Client: My target is a CHRD domain-containing protein. The site mixes histidines, acidic groups and small hydrophobic patches, so a binder has to cover greasy surface while satisfying the polar groups beside it. How does my 64-residue minibinder go about that?

The target sequence: MLTRLTLAAAIAMSFAQAASAEMMNWSATLDQAQETSVDTAVMDAKGSATGTLDTDTGVMTWNITFEGLSGDATGMHFHGPAAKGADAGVAVNIGDISGLTSPSAGQATLTADQMKQVEDGMWYINIHTSANVKGEIRGQVMPAM

The starting binder: QSLFEGGIVTPESFPQFIRSFKRMGIETEKQQEDFVDMMFPGAPPERKQMLLELVRKLVELRRQ

The predicted pose of the binder on its target:
């Protein structure tokens, strides 16, 4: 009786551990040098992001901090698919989900194609201002090894 | 009407485009062009022109 319950509990815990081990960490460093074009130079603008992607469920989390912008952020997005130096449309509207002030923390559920794009390093974060409508600071989303 | 042809602007992306327009405070002609390029990078020239005409009308309506 007890031996069977102990074995079943161990098997159940093993499945739960295996499911949670599907989390992928990622980070991004945001600066103006990564922008493909800049209207107004903002020497002090910078940001940092970390988060996770659950590759079973598609749930992506983020925590984004930034400072030194030319004014209030007017947009904040994940964009993809694009490599460094290329542009893509909005994939996730971060500002609509978790706000435009620092820190901005939230989550969204990705499609299978979007998960692959993130895993392939094909997403970037961009923070927009009135002075730089196409983006003021940008950072490629880099999956952790 | 033909804005939705070609799959660039979709029932899914259009509401995001409108919300982003309202939030980003787009005013000048340069800001209008940059906004369209940011939302739909690589759009064919004819599609970009249609999107710019839409944005110009949205700016005019907001000022009324």
């Amino acid at each position: 009786m007890l031996t069977r319950l102990t074995l079943a509990a161990a098997i159940a815990m093993s499945f739960a551990q295996a499911a949670s081990a599907e989390m992928m960490n990622w980070s991004a460093t945001l600066d103006q040098a990564q922008e493909t074009s800049v209207d107004t130079a903002v020497m002090d603008a910078k940001g940092s992001a970390t988060g996770t992607l659950d590759t079973d469920t598609g749930v992506m989390t983020w925590n984004i901090t930034f400072e030194g912008l030319s004014g209030d952020a007017t947009g904040m997005h994940f964009h993809g698919p694009a490599a460094k130096g290329a542009d893509a449309g909005v994939a996730v509207n971060i500002g609509d989900i978790s706000g435009l002030t620092s820190p901005s923390a939230g989550q969204a559920t990705l499609t299978a194609d979007q998960m692959k794009q993130v895993e392939d390093g094909m997403w970037y974060i961009n923070i927009h201002t009135s002075a730089n409508v196409k983006g003021e600071i940008r950072g490629q989303v880099m999956p952790a090894m | 009407q033909s804005l939705f042809e070609g799959g660039i602007v979709t029932p899914e992306s259009f509401p995001q485009f409108i919300r982003s327009f309202k939030r980003m405070g787009i005013e000048t002609e340069k800001q209008q062009e940059d906004f369209v390029d940011m939302m739909f990078p690589g759009a064919p020239p004819e599609r970009k022109q249609m999107l710019l005409e839409l944005v110009r009308k949205l700016v005019e309506l907001r000022r009324q």

Consultant: All the structures and binding effects we discuss are computed, and none is measured. From the binder's first helix, Arg19 and Arg23 pair with target Asp96. From its second, Lys30 pairs with target Asp39, and Met38 lies against the target's histidines. This design is our first reference, meaning the best so far, from which each mutant is made and against which it is judged.

Client: What does R23Y do, in the first helix?

Consultant: It is predicted to be strongly deleterious. Binder Arg23 forms a salt bridge with target Asp96, hydrogen-bonds to the backbone of Gly95 and rests against Leu100. With tyrosine, the binder has no reliable placement on the target. A neutral, rigid ring probably cannot stand in for a flexible chain with a positive tip.

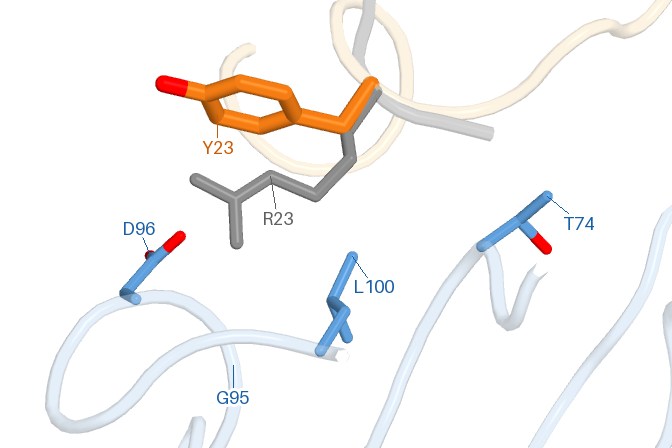
R23Y is laid onto the reference pose near target Gly95, Asp96 and Leu100, with the old side chain gray, the new one orange and target residues blue. Only one of the repeated predictions is pictured each time, with dashes for its possible hydrogen bonds; the text follows the consensus of the predictions, so the two can differ.

Client: And P41R, in the loop after the second helix?

Consultant: That is expected to reduce affinity sharply. Binder Pro41 lies against the target loop of Asp87, Ala88 and Gly89, and the mutant has no dependable bound structure. Arginine might seem a good partner for Asp87, but proline's compact ring and restricted backbone may matter more here.

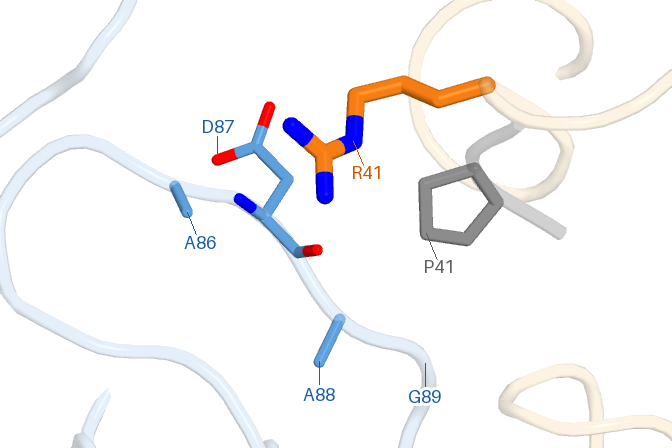
P41R is overlaid on the reference pose beside target Ala86, Asp87, Ala88 and Gly89.

Client: What about R23K together with M38I?

Consultant: The predicted effect is strongly negative, and the binding mode becomes uncertain. Lysine keeps the charge of binder Arg23 but has less reach and hydrogen-bonding capacity. Binder Met38 fits against target His77, His79, His128 and Lys134, a surface that shorter, branched isoleucine may follow poorly. Either mutation could be responsible.

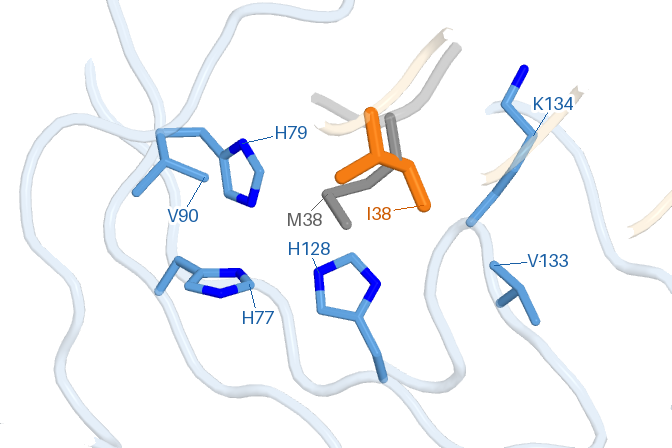
M38I is shown with target His77, His79, His128 and Lys134.

Client: How does F35Y fare, in the second helix?

Consultant: It is predicted to be neutral. Binder Phe35 only grazes target Val133, and tyrosine does the same, so the added hydroxyl seems to find neither a partner nor an obstacle. The reference keeps phenylalanine.

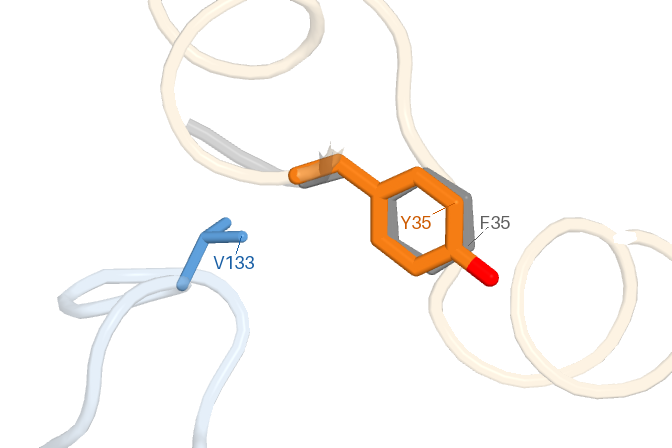
F35Y is shown next to target Val133.

Client: And its neighbour, D34E?

Consultant: This mutation is predicted to weaken binding greatly. Binder Asp34 sits against target Val133 and Lys134, close to the like charge of Asp39. The mutant cannot be placed with confidence. Glutamate's extra methylene might crowd that loop or bring the acids closer, though this is only an inference.

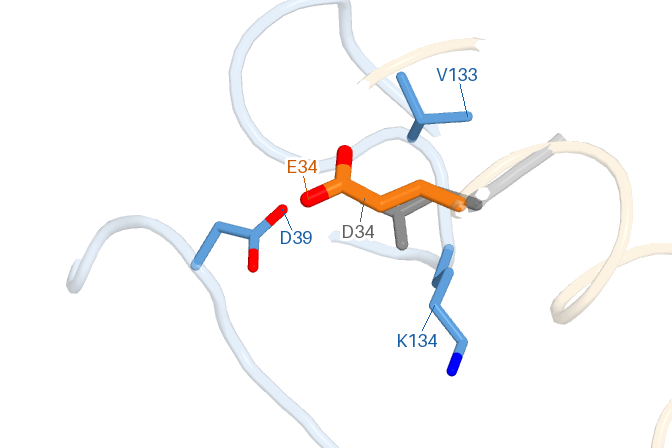
D34E is superimposed on the reference pose near target Asp39, Val133 and Lys134.

Client: What happens with R19Q and M24L, both in the first helix?

Consultant: Together they are predicted to be very harmful. Binder Arg19 makes a salt bridge to target Asp96, while binder Met24 leans on target Thr74 and His128. Glutamine removes the charge, and leucine puts a branched shape in place of a pliable one. No convincing complex results, and the two effects cannot be separated.

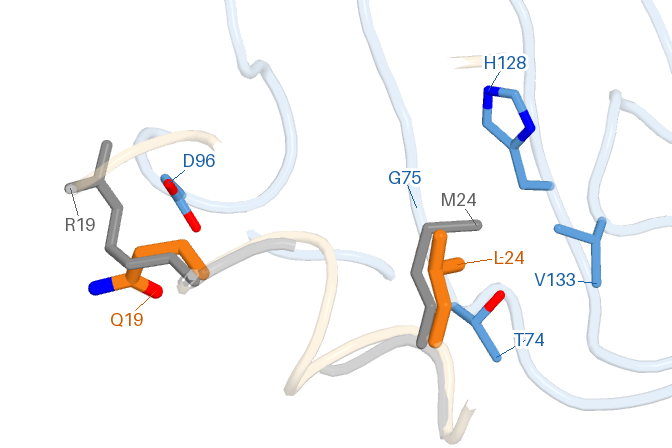
R19Q and M24L are laid onto the reference pose, with target residues including Thr74, Asp96 and His128.

Client: How about G7N with K30E?

Consultant: The pair is expected to reduce affinity severely, leaving no trustworthy pose. Binder Gly7 is in a loop with no lasting target contact, whereas binder Lys30 forms a salt bridge with target Asp39. Turning that attraction into repulsion is a plausible cause, but this mutant alone cannot exclude an effect of losing glycine's flexibility.

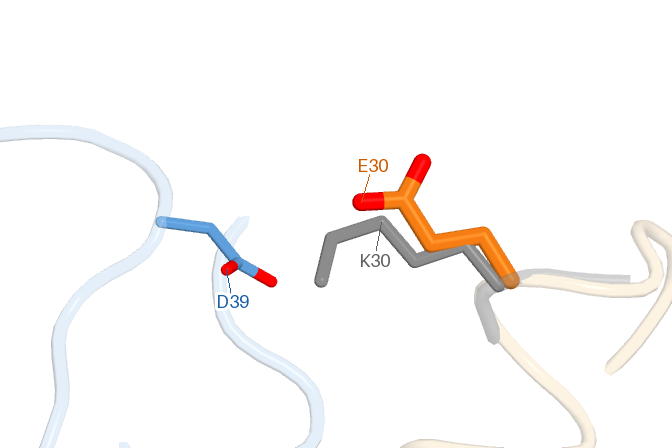
K30E is overlaid on the reference pose beside target Asp39.

Client: And R23A combined with D34Y?

Consultant: That combination is predicted to be highly deleterious. Alanine cannot reproduce the hold of binder Arg23 on target Gly95, Asp96 and Leu100. Tyrosine removes the acid near target Asp39 but may be too bulky beside Val133 and Lys134. The binder's position becomes unclear, and neither mutation can be singled out.

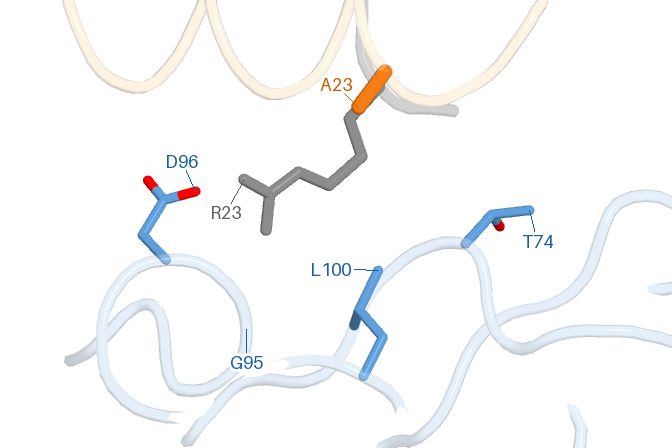
R23A is superimposed on the reference pose near target Thr74, Gly95, Asp96 and Leu100.

Client: What of R19K plus M39N?

Consultant: The predicted effect is large and negative, with no well-defined complex. Lysine could in principle still pair with target Asp96, though with a different geometry from binder Arg19. Binder Met39, in the second helix, covers target Val90, a hydrophobic contact that suits short, polar asparagine poorly. Both changes may contribute.

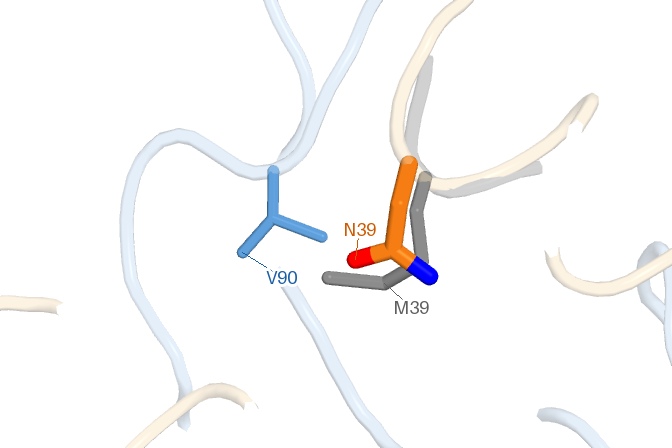
M39N is laid onto the reference pose next to target Val90.

Client: What do K30Q and D34M do together?

Consultant: They are predicted to weaken binding markedly. Both binder positions lie near target Asp39, so the mutant gives up the favorable charge of Lys30 along with the potentially repulsive charge of Asp34. It has no reliable pose, which suggests that any relief from repulsion fails to offset the lost salt bridge or altered packing.

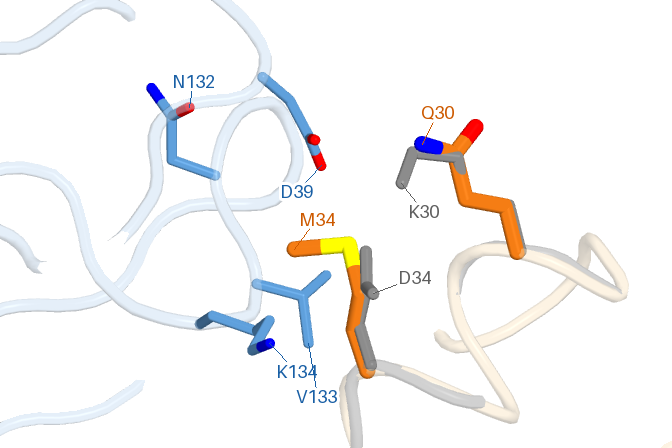
K30Q and D34M are overlaid on the reference pose with target Asp39, Asn132, Val133 and Lys134.

Client: And S20A, in the first helix?

Consultant: It is predicted to be very harmful. Binder Ser20 only brushes target Asn93, yet without its hydroxyl the binder cannot be placed convincingly. So light a contact does not explain so large an effect, although the position may prefer a polar group.

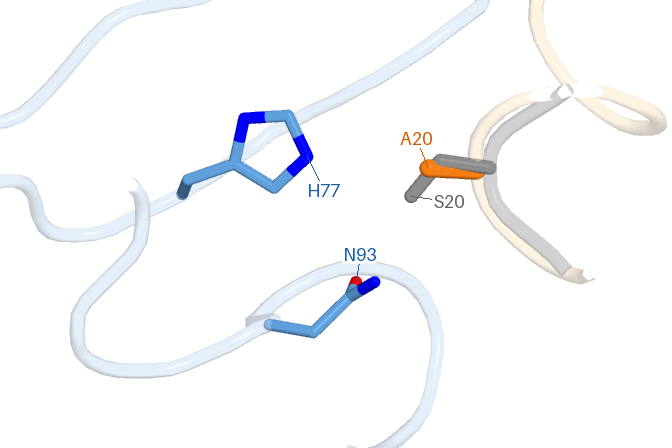
S20A is superimposed on the reference pose near target His77 and Asn93.

Client: What does K30E do by itself?

Consultant: Alone, it is expected to reduce affinity drastically, again with no credible bound arrangement. The charge reversal is therefore sufficient without G7N. The likely reason is that target Asp39 loses its lysine partner and faces another acid, with binder Asp34 already nearby.

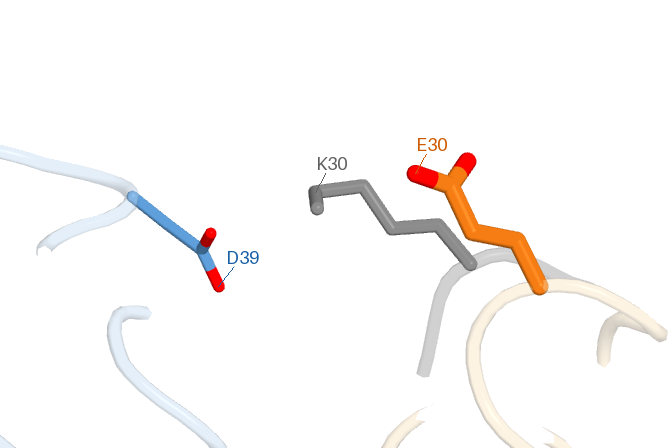
K30E is shown with target Asp39.

Client: How about E29P and Q32R, in the second helix?

Consultant: This mutant is predicted to be strongly deleterious. Neither binder Glu29 nor Gln32 touches the target consistently, so contacts do not explain why the pose becomes uncertain. Proline might alter the helix backbone, or the shift in charge might disturb the binder itself. The starting design is still the reference.

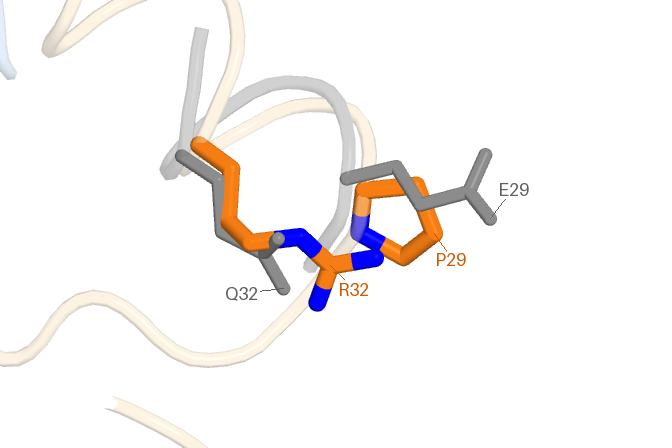
E29P and Q32R are laid onto the reference pose, with no target residue close enough to draw.

Client: How about R47Q and V55L, in the third helix?

Consultant: This mutant is predicted to be beneficial, and it becomes the reference. Neither binder position has a persistent target contact before or after, so the contacts offer no explanation. Leucine favors a helix more than valine does, and glutamine removes a positive charge, so an indirect effect through the fold is conceivable. Both mutations carry forward, with no way to credit either alone.

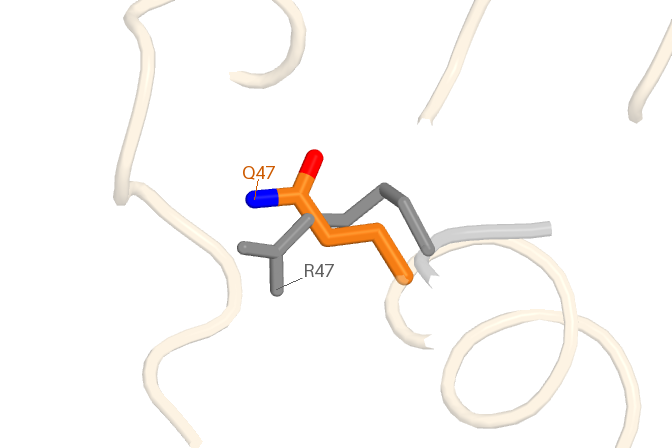
R47Q is shown with no target residue near enough to appear.

Client: On that background, what does S20D do?

Consultant: It is predicted to strengthen binding and joins the reference. Where serine just skims target Asn93, binder Asp20 hydrogen-bonds to both His77 and Asn93. A carboxylate reaches farther than a hydroxyl and readily accepts hydrogen bonds from imidazole and amide groups. That apparently outweighs the like charge of target Asp96 nearby. It also fits the poor prediction for alanine, whose side chain cannot make such bonds.

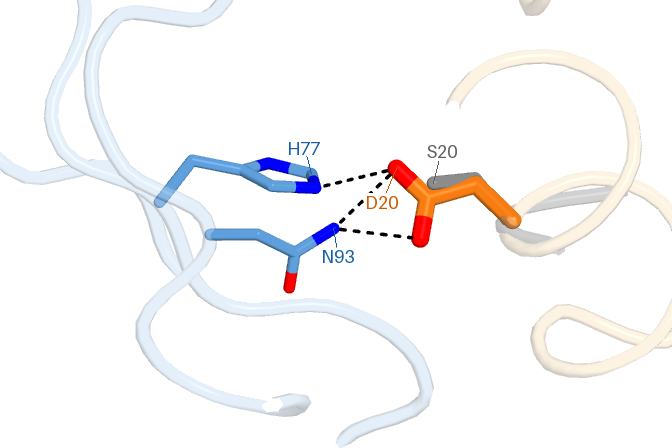
S20D is shown with target His77 and Asn93.

Client: And P41Y, in the loop?

Consultant: The predicted effect is negative, so proline stays. Binder Tyr41 still meets target Asp87 and Ala88 but loses Gly89. Elsewhere, binder Met24 gains contact with target Val133 and binder Met39 forms a backbone-to-backbone hydrogen bond with target Val90, while binder Met38 loses target Lys134. The interface seems to shift around the larger ring, with gains that do not repay the losses.

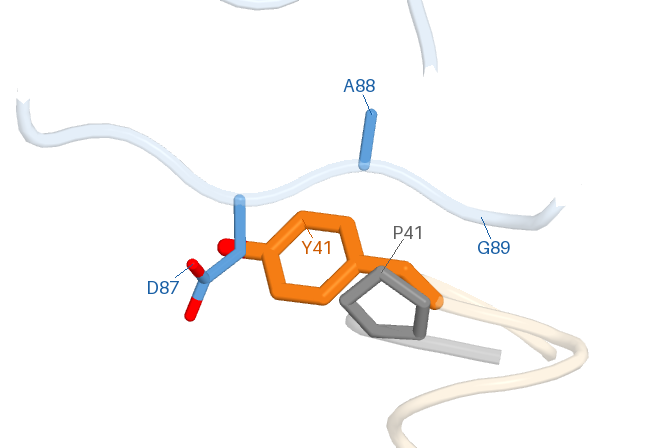
P41Y is shown beside target Asp87, Ala88 and Gly89.

Client: Which design comes out best overall?

Consultant: The one carrying S20D, R47Q and V55L, which together are expected to enhance affinity greatly over the start. Its interface is modelled with confidence and also includes binder Gln16 against target Val90 and a salt bridge from binder Asp37 to target Lys134.

Its sequence: QSLFEGGIVTPESFPQFIRDFKRMGIETEKQQEDFVDMMFPGAPPEQKQMLLELLRKLVELRRQ

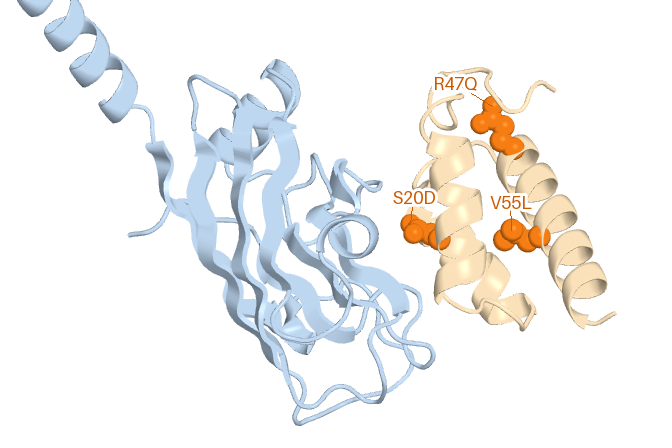
The whole final complex is shown with the target pale blue, the binder pale orange and the side chains changed by S20D, R47Q and V55L as orange spheres.

Client: So what does this target want from a binder?

Consultant: The predictions favor positive side chains opposite its acids: arginines at binder positions 19 and 23 for target Asp96, and lysine at 30 for target Asp39. Single mutations support this at 23 and 30. At binder position 20 they favor a hydrogen-bond acceptor, aspartate, for target His77 and Asn93.

Binder Met24, Met38 and Met39 supply flexible packing over the target's histidines, Thr74 and Val90, although their replacements appear only in double mutants. Compact residues are preferred against the target's loops, with binder Asp34 beside Val133 and Lys134, and binder Pro41 along Asp87 to Gly89.

The predictions argue against an acid at 30, alanine at 20, giving up arginine at 23, and larger side chains at 34 or 41. They also call for care with conservative swaps and with positions away from the interface, since both can change predicted binding substantially.